The target is the universal stress protein from Amylibacter sp. SFDW26.

Target sequence: MTMYSKILIPIAPDHLGHVAAALELAEVLRAKDGKIILMSAIEAAPAHMQSHMPDDYLIKEKAEAVAKLQKDADGHGNTEVMVVTGKPSGSILEHAKLTNSDCIIIGSHKPDYMDYFIGSTAARVVRHAQCSVHVIR

Starting nanobody (VHH), numbered sequentially along the chain: QVQLQESGGGLVQAGGSLRLSCAASGSTTPISSGGWYRQAPGKQREFVAISEKTFLAYAGSVKGRFTISRDNAKNTVYLQMNSLEPEDTAVYYCNVKRSKLYYWGQGTQVTVSA

All structures and effects on binding described here are predicted by computation, and none has been measured.

The first design changes the nanobody's Phe55 to Arg, in CDR2, and is less likely to bind, by the model. Phe55 rests against Ile59 on a target helix, whereas the arginine variant has no reliable placement on the target. A long, charged side chain is probably a poor partner for the nonpolar isoleucine. The starting sequence remains the working design.

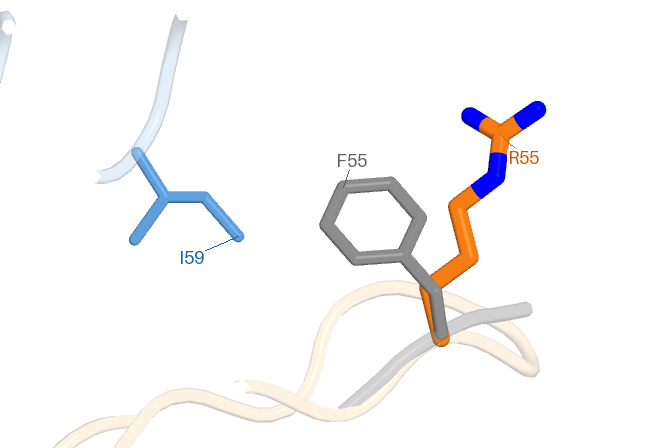
Phe55 to Arg overlaid on the starting pose near target Ile59, with the old side chain gray, the new one orange and the target blue. The close-ups each come from a single predicted structure, whose polar contacts are dashed; the discussion ignores those that don't recur across predictions.

Swapping Phe55 to Tyr is also disfavored by the calculation. Tyrosine keeps the ring that meets target Ile59 and adds only a hydroxyl, yet the model no longer settles on a binding geometry. The extra length or the cost of burying a polar tip may be responsible. Phe55 stays.

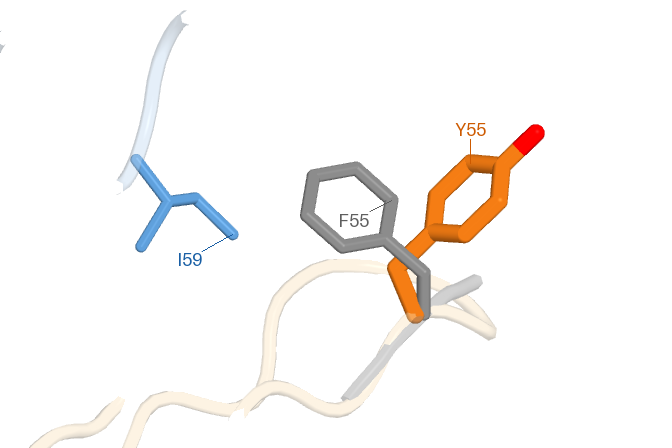
Phe55 to Tyr beside target Ile59, overlaid on the starting pose.

The next design combines Ile50 to Phe and Phe55 to Ala in CDR2 with Ser99 to Ala and Leu101 to Met in CDR3, and the calculation strongly disfavors it. In the working design, Ile50 and Phe55 both contact target Ile59, while Leu101 lies against target Leu98 and Ser99 grazes it. The variant cannot be placed with confidence and is dropped. Reshaping two nonpolar patches at once may spoil the fit, but no single swap can be blamed.

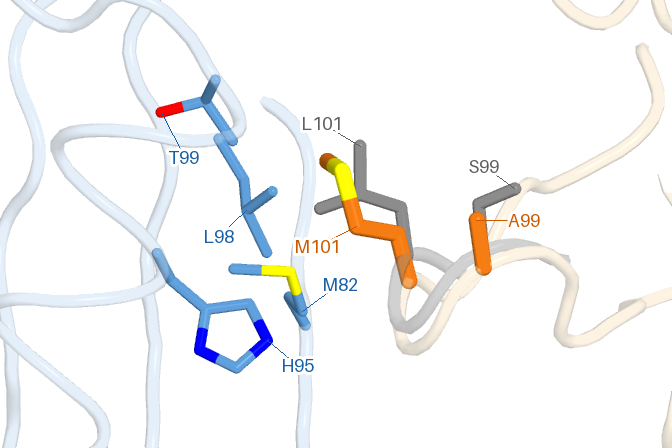
Leu101 to Met and Ser99 to Ala on the starting pose, with target Met82, His95, Leu98 and Thr99.

Changing Lys100 to Tyr in CDR3 makes the nanobody more likely to bind, by the model. The lysine forms a salt bridge with target Glu94, makes a backbone hydrogen bond to His95 and touches Leu98. Tyrosine gives up both polar interactions and lies against target Met82, His95 and Leu98. Elsewhere, binder Ile50 gains contact with target Ala63, and binder Tyr102 forms a main-chain hydrogen bond with target Val81. An aromatic ring seems to suit this largely nonpolar patch and may help seat the loop along the target strand. This becomes the working design.

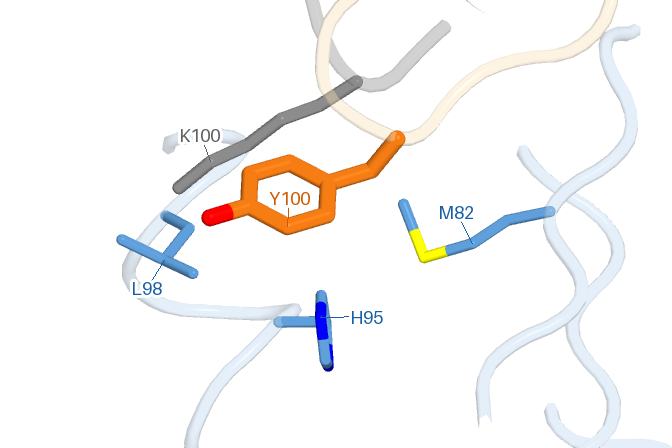
Lys100 to Tyr among target Met82, His95 and Leu98, with the old binder overlaid on the new pose.

A design with Tyr58 to Trp in CDR2, plus Tyr100 to His and Tyr102 to Trp in CDR3, is much less likely to bind, by the model. Before the swaps, Tyr58 has a backbone hydrogen bond to target Lys60, Tyr100 covers the patch around target Met82, and Tyr102 meets target Val66 and the strand from Val81 to Val83. Afterward, no dependable pose emerges. The tryptophans may crowd the interface, or histidine may cover its patch less well. None of the swaps is kept.

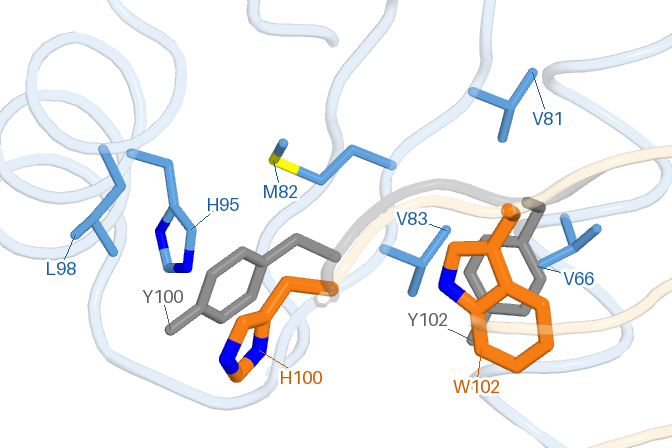
Tyr102 to Trp and Tyr100 to His on the earlier pose, with target Val66, Val81, Met82, Val83, His95 and Leu98.

The swap of Leu101 to Ile in CDR3 is favored by the calculation. Leu101 by now sits against target Glu80 and Met82, and isoleucine keeps both partners, while neighboring Tyr100 trades target Leu98 for Val84. Side chains branched at the beta carbon prefer an extended backbone, so isoleucine may help the loop follow the target strand. It enters the working design.

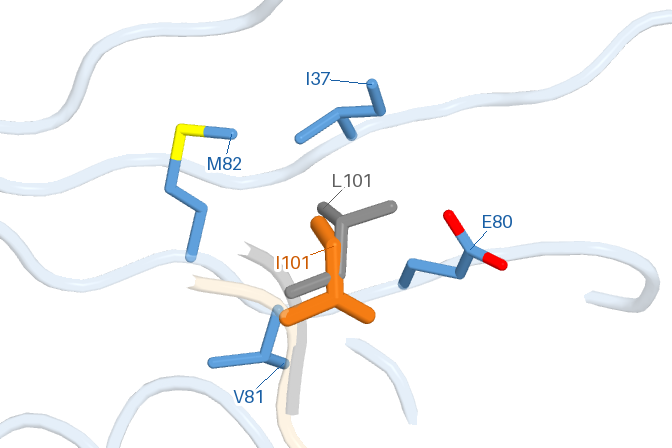
Leu101 to Ile beside target Ile37, Glu80, Val81 and Met82.

Phe55 to Tyr in CDR2, together with Asn95 to Thr, Tyr100 to Lys and Ile101 to Pro in CDR3, is strongly disfavored. The old residues touch the target at Ile59, Glu80, Met82, Val84 and His95, with Asn95 just brushing Val66, and the variant's position is uncertain. Tyr55 and Lys100 have each fared worse in single comparisons, and proline could distort the loop's backbone. The working design is unchanged.

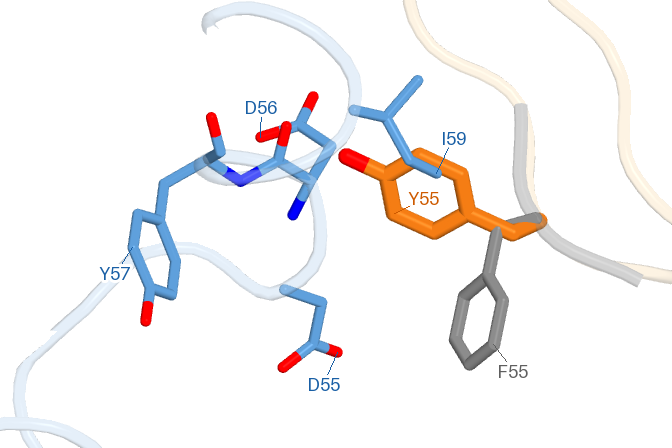
Phe55 to Tyr on the earlier pose, near target Asp55, Asp56, Tyr57 and Ile59.

With Tyr102 to Val alone, in CDR3, the nanobody is far less likely to bind, by the model. Tyr102 contacts target Val66, Val81 and Val83 and pairs its backbone with Val81, while the valine variant finds no convincing pose. In this sequence background, the smaller side chain may leave too little contact between the target's helix and strand. The swap is set aside.

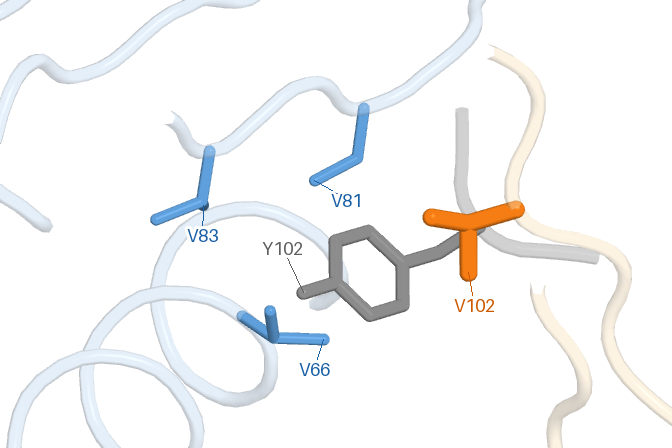
Tyr102 to Val on the earlier pose, with target Val66, Val81 and Val83.

Another design brings together Ile50 to Tyr, Tyr100 to Asp, Ile101 to Asp and Tyr102 to Arg, and is heavily disfavored by the calculation. Ile50 normally meets target Ile59 and Ala63, and the CDR3 residues line the target strand from Glu80 to Val84. No trustworthy pose remains. Charged groups would be costly to bury against these valines and methionine, and target Glu80 could repel Asp101, though the effects cannot be separated. The design is discarded.

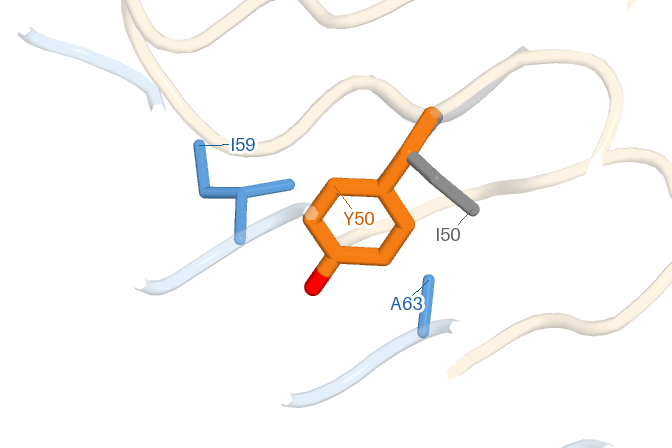
Ile50 to Tyr on the earlier pose, beside target Ile59 and Ala63.

Swapping Ile50 to Met and Ala57 to Glu in CDR2, along with Asn95 to Trp in CDR3, lowers the modelled likelihood of binding. The old residues face target Asp56, Ile59, Lys60, Ala63 and, marginally, Val66. The variant docks differently, with Met50 against target His52 and Met53, Glu57 just reaching His52, and Trp95 on target Met49. Added bulk, or an acid near target Asp56, may disfavor the original arrangement. The working design stands.

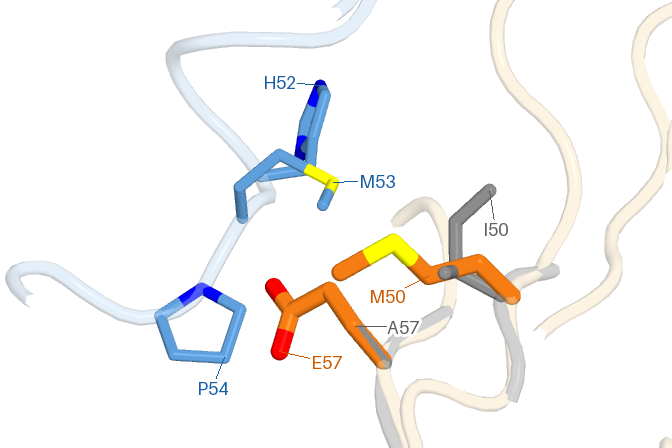
Ile50 to Met and Ala57 to Glu near target His52, Met53 and Pro54, with the old binder overlaid on the new pose.

Glu52 to Val, Phe55 to Tyr and Ala57 to Tyr in CDR2, combined with Ile101 to Trp, leave the nanobody much less likely to bind, by the model. Valine cannot keep the salt bridge from Glu52 to target Lys62. Large rings also replace Ala57, which sits against target Asp56, Ile59 and Lys60, and Ile101, which meets target Glu80 and Met82. Lost charge pairing and crowding are plausible causes, but there is no reliable pose to confirm either. Nothing is carried forward.

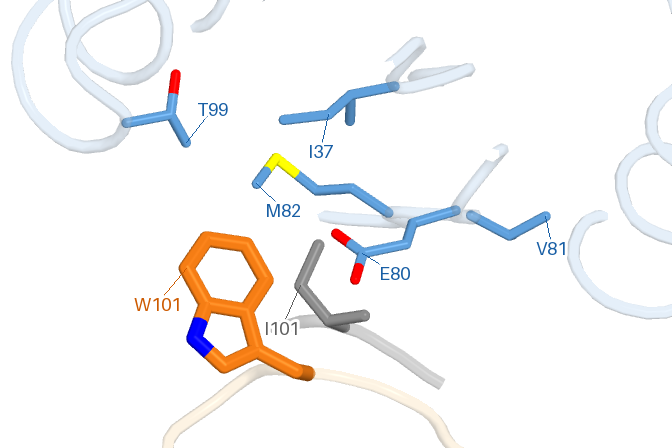
Ile101 to Trp on the earlier pose, among target Ile37, Glu80, Val81, Met82 and Thr99.

For Leu56 to Phe in CDR2 with Tyr100 to Asp and Ile101 to Thr, the calculation is strongly unfavorable. Leu56 only skims target Asp56, whereas Tyr100 and Ile101 together cover target Glu80, Met82, Val84 and His95. The variant is not confidently docked, perhaps because smaller, more polar residues strip CDR3 of nonpolar surface. It is not adopted.

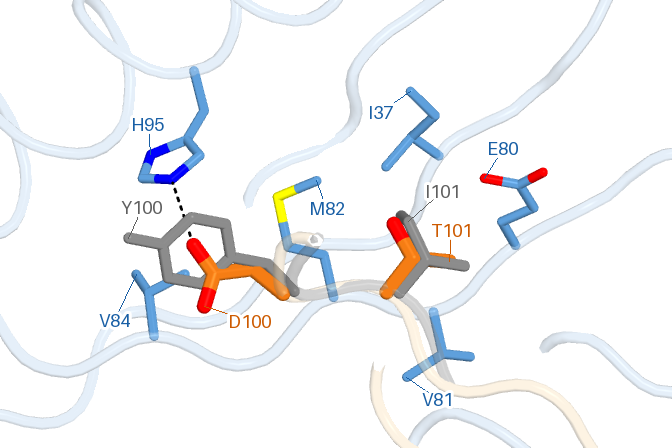
Tyr100 to Asp and Ile101 to Thr, with target Ile37, Glu80, Val81, Met82, Val84 and His95.

A design carrying Ser33 to Thr in CDR1, Ala57 to Val in CDR2 and Tyr103 to Phe in CDR3 is more likely to bind, by the model. Both before and after, position 33 has no lasting target contact, position 57 meets target Asp56, Ile59 and Lys60, and position 103 grazes target Glu80. Valine may fill its space more snugly, but the unchanged contacts do not explain the gain. All three swaps join the working design.

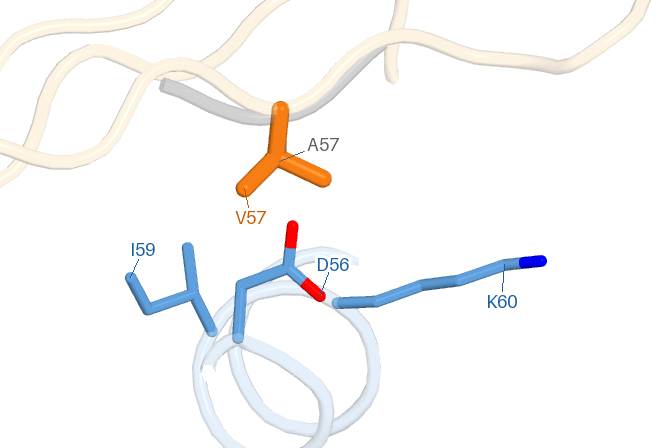
Ala57 to Val against target Asp56, Ile59 and Lys60.

Gly34 to Ala in CDR1, Phe55 to Thr in CDR2, and Lys97 to Leu and Tyr102 to Val in CDR3 are together favored by the calculation. Position 34 stays clear of the target, and Thr55 keeps the contact with target Ile59. Leu97 makes no stable contact but removes a positive charge near target Lys62, which may relieve repulsion. Val102 loses target Val83 while retaining Val66, Val81 and the backbone hydrogen bond. Meanwhile, Tyr100 gains a main-chain hydrogen bond with target Val83, and Ile101 reaches target Ile37. Because Val102 alone is strongly disfavored in the earlier background, its effect appears to depend on the surrounding sequence, which here may allow closer strand pairing. This is the new working design.

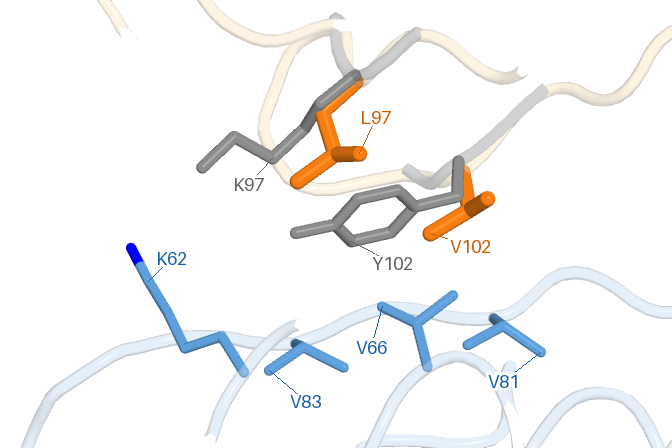
Tyr102 to Val and Lys97 to Leu, with target Lys62, Val66, Val81 and Val83.

Changing Glu52 to Ser in CDR2 makes binding far less likely, by the model. Glu52 leans on target Ile59 and forms a salt bridge with Lys62. The short, neutral serine instead hydrogen-bonds to target Glu61, in a different pose. This suggests that the glutamate's reach and charge help orient the nanobody, and Glu52 is retained.

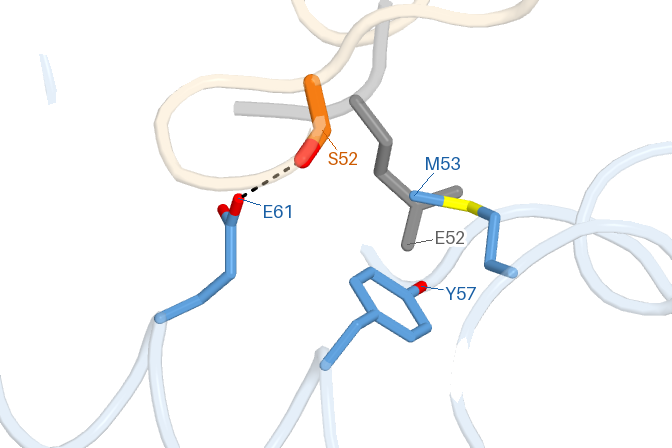
Glu52 to Ser near target Met53, Tyr57 and Glu61, with the old binder overlaid on the new pose.

Swapping Tyr100 to Phe leaves the predicted likelihood of binding about the same. Phenylalanine loses the contact with target Met82 but preserves those with Val84 and His95, along with the backbone bond to Val83. The ring therefore seems to matter more than its hydroxyl. The working design keeps Tyr100.

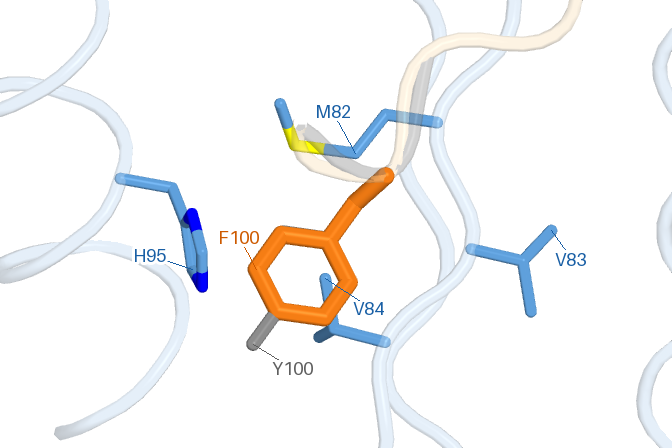
Tyr100 to Phe beside target Met82, Val83, Val84 and His95.

Thr28 to Asn and Ile31 to Asn in CDR1, with Lys53 to Gly in CDR2 and Val102 to Tyr, give a design that the calculation disfavors. Positions 28, 31 and 53 have no persistent target contact in either form. Tyr102 keeps target Val66 and the backbone bond to Val81 but no longer nestles against Val81. Also lost are the hydrogen bonds from binder Tyr37 to target Ala63 and from binder Tyr100 to target Val83, and the contact of Ile101 with target Ile37. The larger ring may hold the loop away in this background, although the other swaps could act through loop shape. These swaps are not kept.

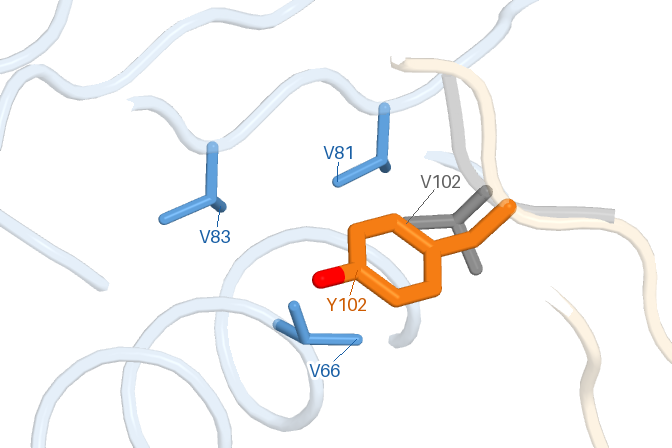
Val102 to Tyr with target Val66, Val81 and Val83.

The best design overall carries Ser33 to Thr, Gly34 to Ala, Phe55 to Thr, Ala57 to Val, Lys97 to Leu, Lys100 to Tyr, Leu101 to Ile, Tyr102 to Val and Tyr103 to Phe. By the model, it is far more likely to bind than the starting nanobody, and its interface is predicted with confidence.

Final sequence: QVQLQESGGGLVQAGGSLRLSCAASGSTTPISTAGWYRQAPGKQREFVAISEKTTLVYAGSVKGRFTISRDNAKNTVYLQMNSLEPEDTAVYYCNVLRSYIVFWGQGTQVTVSA

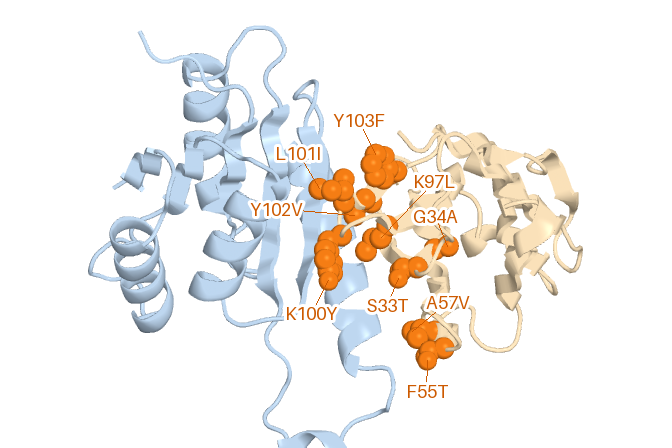
The final complex, with the target pale blue, the binder pale orange and side chains that differ from the start as orange spheres.

Against this target, the predictions favor a binder that covers the helix from Ile59 to Lys71 and pairs its CDR3 backbone with the strand at Val81 and Val83. Along that strand, they prefer tyrosine or phenylalanine at binder position 100 and isoleucine at 101. Position 102 depends on context, with tyrosine preferred in the earlier background and valine present in the best combination.

Along the helix, the favored binder has Glu52 to pair with target Lys62, a neutral residue at 97, and the compact, branched Ile50, Thr55 and Val57 around target Ile59, although the choices at 97, 50, 55 and 57 are supported only in combinations. Its framework residues, never varied, complete the interface: Tyr37 and Phe47 surround target Ala63, Trp104 meets target Val66 and Gln70, and Gln44 touches target Lys71.

The predictions argue against trading Glu52 for serine, placing arginine or tyrosine at 55, or using lysine at 100. With less certainty about individual swaps, they also disfavor other charges at 100 to 102, proline at 101, and large rings at 50, 57 or 101.